The starting design was a 120-residue nanobody set against the small subunit of assimilatory nitrite reductase [NAD(P)H] from Planctomycetota, where it rested mainly on loops.

Target sequence: MAEFENVGKVDDFDLNVGRAVPVDGRMVAVFRTDEGWYAIDDLCPHMGASLAEGHVEDATVTCPWHAWRFCIKDGTWEDNPRTKVDAFEVKVEGDDVWVREKTDPASE

Starting design: QVQLVESGGGLVQAGGSLRLSCAASGFTFEDSNMGWYRQAPGKQRELVAAIDSGGSTRYADFVEGRFTISRGNAKNTVYLQMNSLSVEDTAVYYCATVIITEGFIFRMYWGQGTQVTVSS

Modelled complex:
């Protein structure tokens, strides 16, 4: 079971703007939205651009280099929805933001 | 099994040059996108340079024309030529690639890294 890591304060995150934070040795793009908090792998798999620097609209982030698009909620690649980047679990307790890897219920 | 093995690091004076190599196995190298990343003490791992399967390249802004990524598909090897090195370039340099796993997830694979130390 992955441990939650504190990645900052609620006020460190702007609405609909990604923020790259380190989690367990990986860079993770965290997104604060009107619908909730979401996180996916920050590394665009095409050539390594930061997804946190991408444009967010309709729960979709557009990679700034080559316009690949990913759902911020589950990491799904829009051009081939069978394929995705990793998604992470986000929780907010008080004014602290916590992130961990999502765990498959069948995995321990 | 994916393996990436970096070599070519070492101690070099500021203004000098090094050439890093990354030998790859366990995947179809010629179809892959390859990258060099670095991590200095107390800092986050960051992209240095990337090259796609067709040979197109991208560089981080801090490279400022000093480094060149290239690939030798016949040797399953990616290279980083580093010129005009400065103390700020001191870091462990990692070779990396992205593979689609059996679960259809993009997964990053890393080498063990090679140390580059630039003395003033």

Numbering is sequential along each chain, with no antibody scheme, and residues are the binder's unless marked as the target's. In CDR3, F104 and F106 formed backbone hydrogen bonds with target K84. CDR2 gathered around target M47, and N33 in CDR1 hydrogen-bonded to the backbone of target H46. From the framework, Y37 met target L43, Q44 met target P22 and M27, and L47 met target W65. All structures and binding outcomes here are computational estimates, and none has been measured.

Round 1 tried I100P in CDR3, where the isoleucine lay against target T83. The variant came out behind the starting design in the prediction and could not be placed reliably. Proline restricts the backbone and may have distorted the loop.

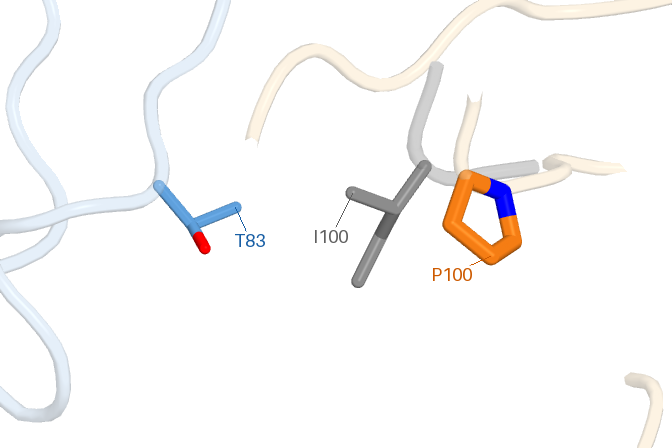
I100P overlaid on the parent pose beside target T83, with the old side chain gray, the new one orange and the target blue. Only one of the repeated predictions is pictured each time, with dashes for its possible hydrogen bonds; the text goes by what most predictions agree on, which may be fewer bonds.

Round 2 combined D52N and I105T, at residues touching target M47 and K84 respectively. The prediction put the pair behind the parent sequence. No dependable pose emerged, so the contacts could not show which substitution was responsible.

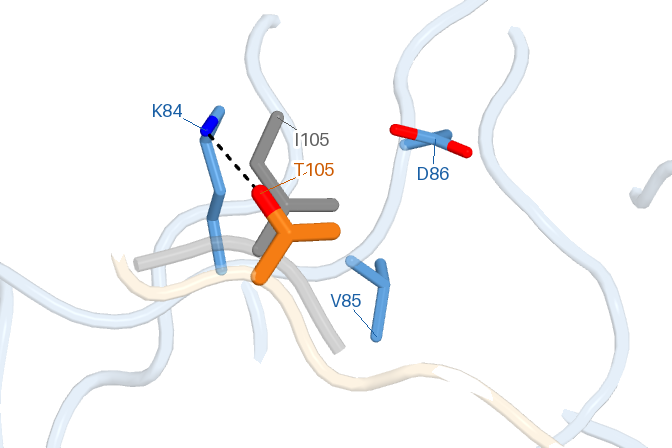
I105T with target K84, V85 and D86.

Round 3 made G103S and F104G. G103 had no steady contact, while F104 leaned on target R82 and bonded to the backbone of target K84. The variant came out level in the prediction and was not kept. S103 found no steady partner, and G104 retained the backbone bond, suggesting that the ring contact was dispensable.

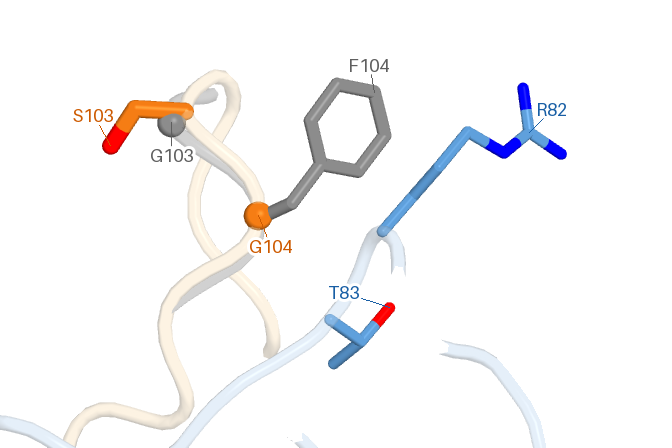
G103S and F104G near target R82 and T83.

Round 4 paired F104G, beside target R82, with F106I, whose original ring nestled among target P45, W77, T83 and V85. This pair fell behind in the prediction, without a reliable pose. Since F104G had been tolerated in round 3, the likelier cause was that isoleucine could not fill the largely hydrophobic site of F106.

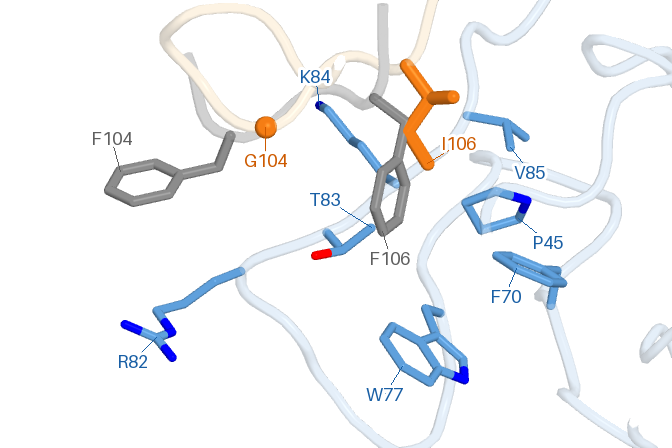
F104G and F106I with target P45, F70, W77 and R82 through V85.

In round 5, D52L and F104E replaced side chains lying against target M47 and R82. The variant came out behind in the prediction. Its placement was uncertain, and the effects of removing one negative charge and adding another could not be separated.

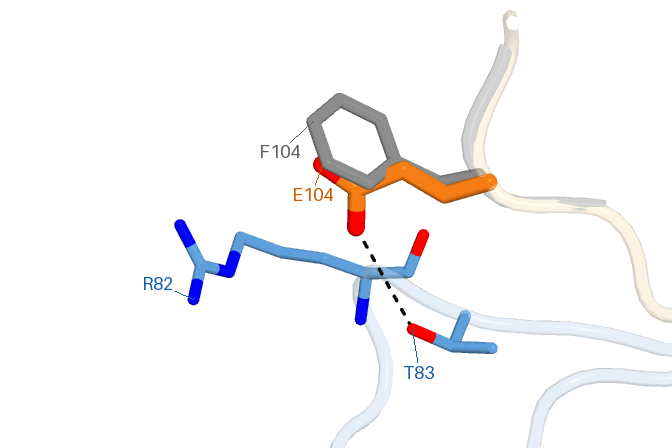
F104E beside target R82 and T83.

Round 6 introduced I100V and M108R in CDR3, where the old residues touched target T83 and L43. The pair came out far ahead in the prediction and became the parent sequence. Both contacts survived, and R108 added hydrogen bonds to the backbone of target L43 and C44. Arginine is a good donor to backbone carbonyls, which offered a plausible reason, although this round isolated neither substitution.

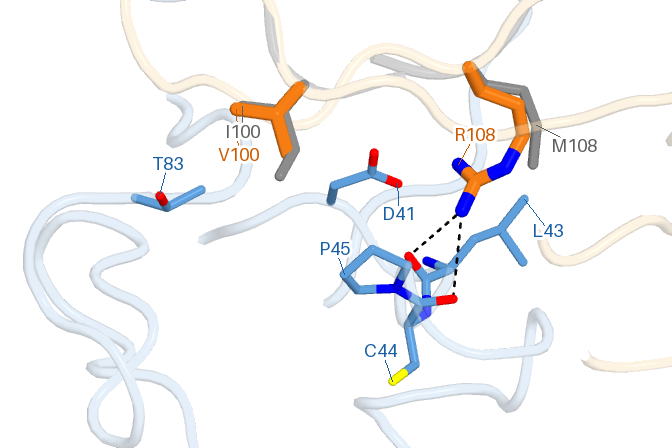
I100V and M108R with target D41, L43, C44, P45 and T83.

Round 7 tried R107H, at an arginine that formed a salt bridge with target D86 while sitting near the positive charge of target R26. The prediction left it far behind, with no trustworthy pose. The shorter, mostly neutral histidine may have been a poorer neighbour for target D86, but the cause remained uncertain.

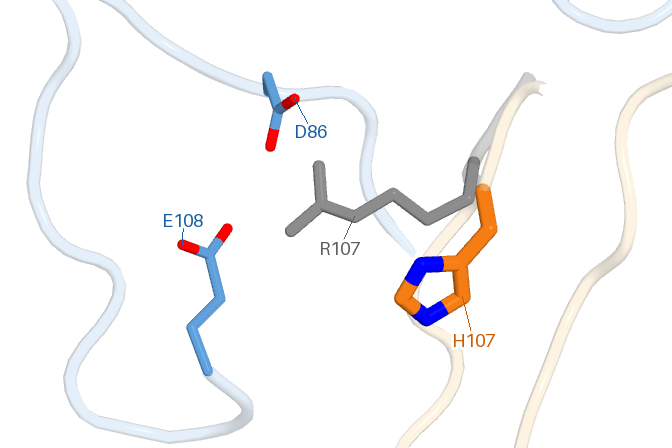
R107H overlaid on the parent pose, with target D86 and E108.

Round 8 made S56D in CDR2, where the serine only grazed target M47. It came out ahead in the prediction and joined I100V and M108R in the parent sequence. D56 formed a hydrogen bond with target H66, so the carboxylate probably helped by reaching a polar partner that serine had not engaged.

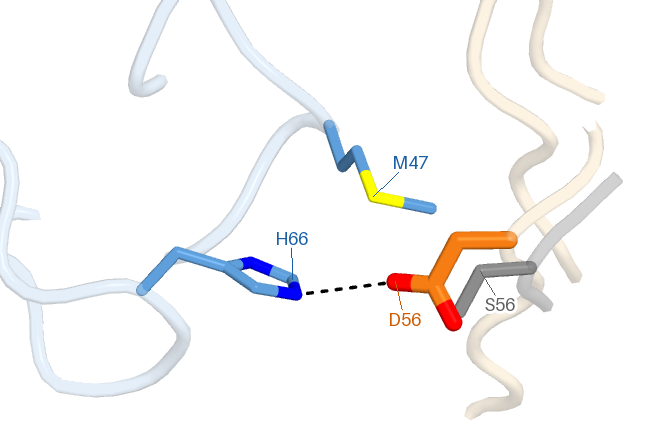
S56D with target M47 and H66.

Round 9 tested A50Y, at a small CDR2 residue tucked against target M47. The variant landed far behind in the prediction and had no settled placement. A tyrosine ring was probably too large for the space that alanine's methyl group occupied.

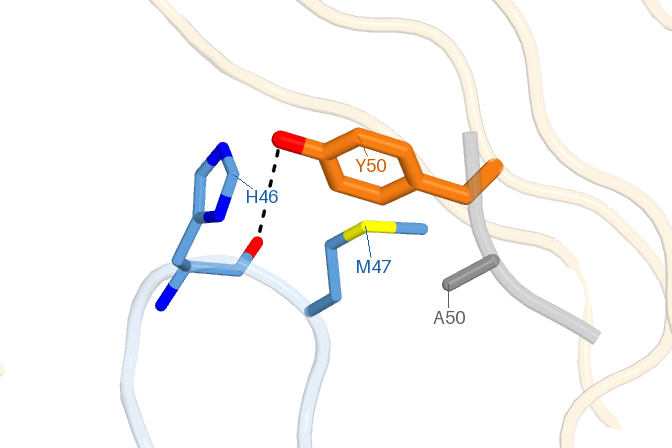
A50Y beside target H46 and M47.

In round 10, A50H and D52M changed two residues that both touched target M47. The predicted result was far behind the parent sequence, and no reliable pose was found. Crowding at position 50 would fit both this round and the previous one, though D52M may also have contributed.

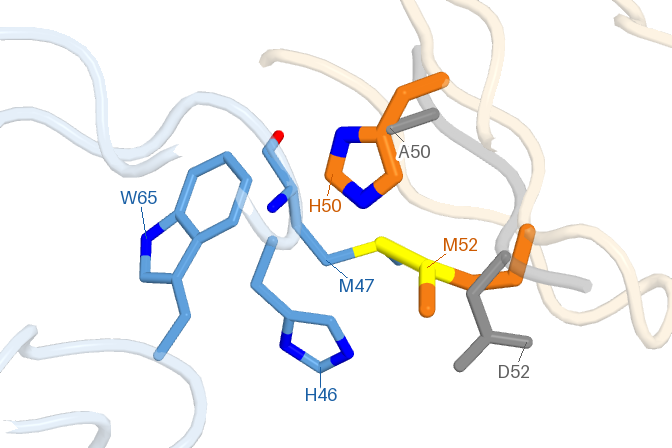
A50H and D52M with target H46, M47 and W65.

Round 11 combined D56I and R58Q. D56 had bonded to target H66, while R58 lay across target M47, W65 and H66 and hydrogen-bonded to the backbone of target W65. The pair came out behind in the prediction. I56 merely brushed target M47, Q58 touched only target W65, and R107 was again close to the like charge of target R26. Losing the CDR2 hydrogen bonds probably mattered, but each substitution's share was unknown.

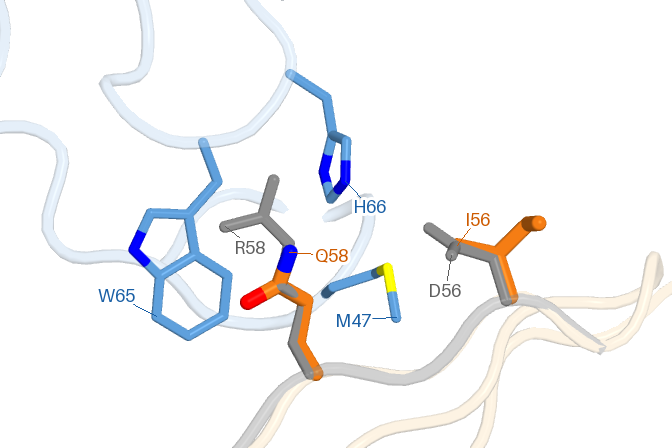
D56I and R58Q with target M47, W65 and H66.

Round 12 made the reversion R108M. In the current parent sequence, R108 formed a salt bridge with target D41, rested on target L43 and bonded to the backbone of target C44. The reversion came out far behind in the prediction. Methionine kept only the contact with target L43; elsewhere, Q44 lost touch with target P22 and R107 neared target R26. With V100 unchanged, this isolated the value of R108, which most likely lay in its charge and hydrogen bonding.

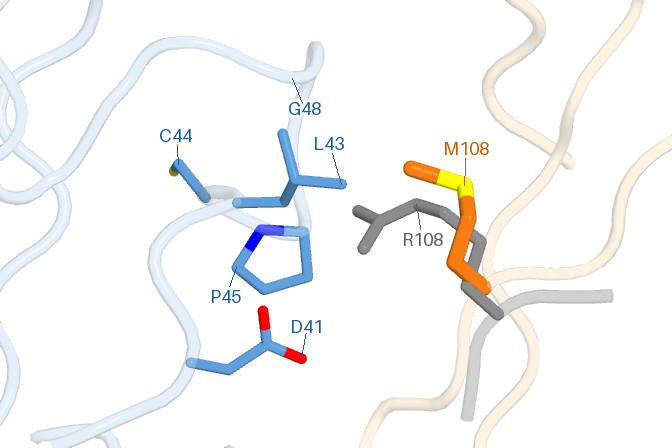
R108M with target D41, L43, C44, P45 and G48.

Round 13 tried F104G alone, removing the ring that lay against target R82. The prediction placed it about level, and the parent sequence kept F104. The backbone bond to target K84 persisted, and F106 gained a further contact with that lysine. Position 104 appeared to contribute mainly through its backbone.

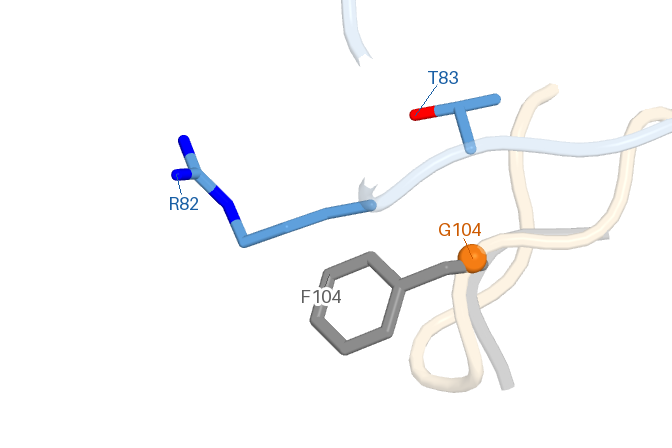
F104G beside target R82 and T83.

Round 14 tested R58F, at the arginine spanning target M47, W65 and H66. It fell far behind in the prediction. Phenylalanine still met target M47 and W65, but lost both the contact with target H66 and the bond to the backbone of target W65. As with glutamine in round 11, contact alone seemed a poor replacement for arginine's long reach and hydrogen bond.

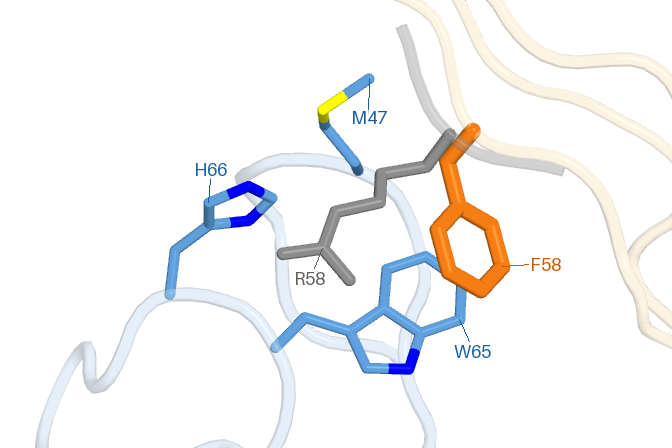
R58F with target M47, W65 and H66.

In round 15, V98L lengthened a CDR3 side chain that sat against target P45. The variant came out far behind in the prediction and could not be positioned with confidence. Both residues are hydrophobic, so size or shape was the likely problem.

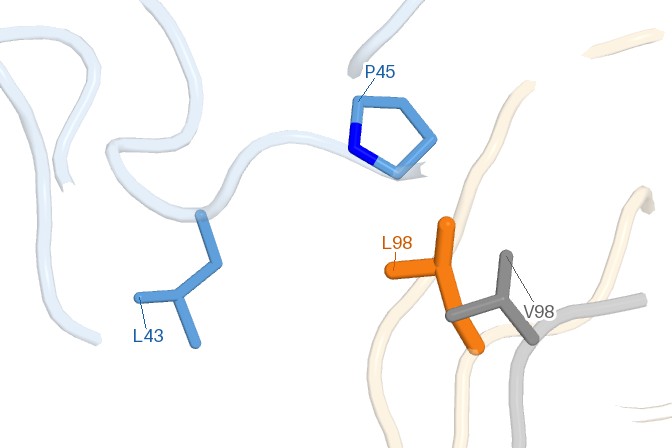
V98L near target L43 and P45.

Round 16 paired D52L with F104Y, at residues touching target M47 and R82. The prediction put them far behind the parent sequence. Y104 preserved the old contacts, whereas L52 now touched target H46 as well as M47, and N33 no longer nestled against that histidine. Leucine may have disturbed this corner of the interface, although it was never tested alone.

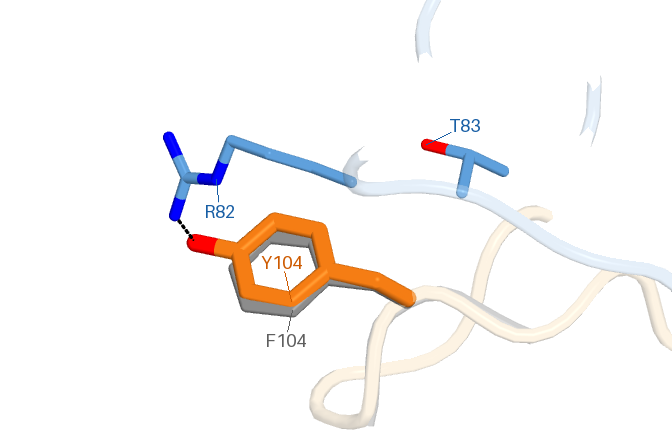
F104Y beside target R82 and T83.

Round 17 made F104I and R108L, replacing the ring on target R82 and the arginine that engaged target D41, L43 and C44. The variant was far behind in the prediction, with no credible pose. Leucine cannot make arginine's polar bonds, which would fit round 12, though a cost from F104I could not be excluded.

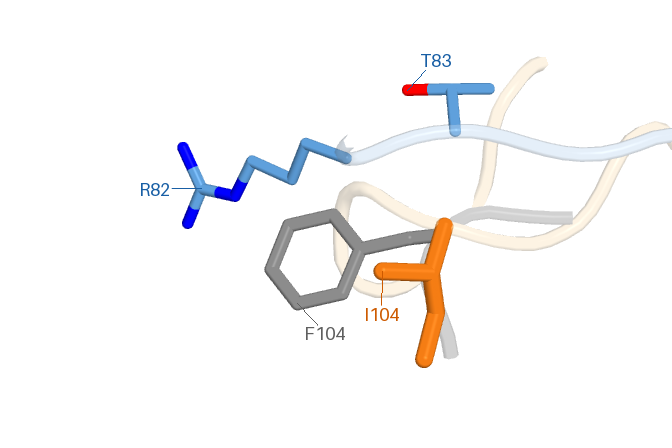
F104I overlaid on the parent pose, with target R82 and T83.

Round 18 combined V98F and R107K. V98 sat against target P45, and R107 by then only skimmed target D86. The pair came out far behind in the prediction. F98 touched target L43 and P45, and K107 formed a salt bridge with target D86, but R108 lost its bond to the backbone of target C44. The bulky ring may have disturbed R108, consistent with a size limit at position 98, though the two substitutions were not separated.

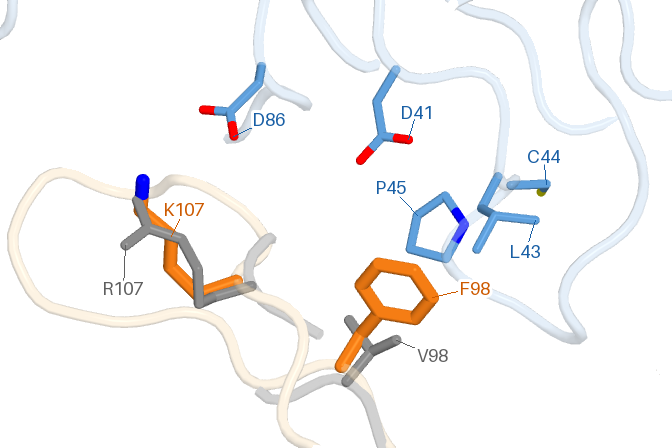
V98F and R107K with target D41, L43, C44, P45 and D86.

The best design was the one from round 8, carrying S56D, I100V and M108R. It came out far ahead of the starting design in the prediction, and its interface was modelled with moderate confidence.

Final design: QVQLVESGGGLVQAGGSLRLSCAASGFTFEDSNMGWYRQAPGKQRELVAAIDSGGDTRYADFVEGRFTISRGNAKNTVYLQMNSLSVEDTAVYYCATVIVTEGFIFRRYWGQGTQVTVSS

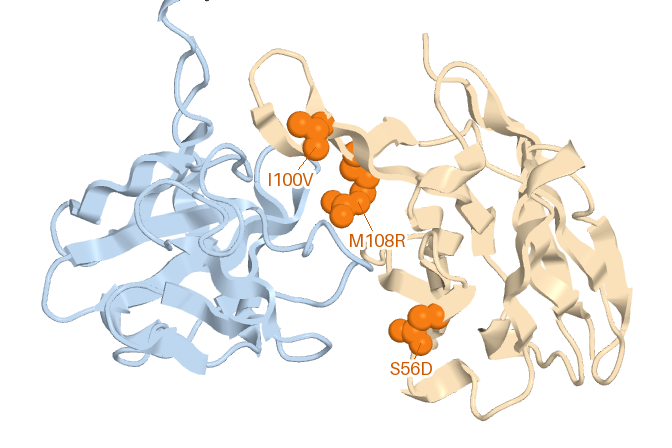
The whole final complex, with the target pale blue, the binder pale orange and the side chains changed by S56D, I100V and M108R as orange spheres.

Against this target, the predictions favored well-placed polar side chains around a snug hydrophobic contact. The clearest preferences were arginine at 108 for target D41 and the C44 backbone, arginine at 58 for target W65 and H66, and aspartate at 56 for target H66. Nonpolar replacements at these positions always came out behind, whether alone or in pairs. The modelled interface also rested on CDR3 backbone pairing with target K84 and, probably, on an aromatic residue at 106, while the ring at 104 could be spared.

The predictions also favored keeping A50 and V98 small against target M47 and P45. They argued against proline at 100, where the best design had valine, and histidine at 107. Keeping D52 looked prudent, because every variant that changed it fell behind, although each carried a second substitution.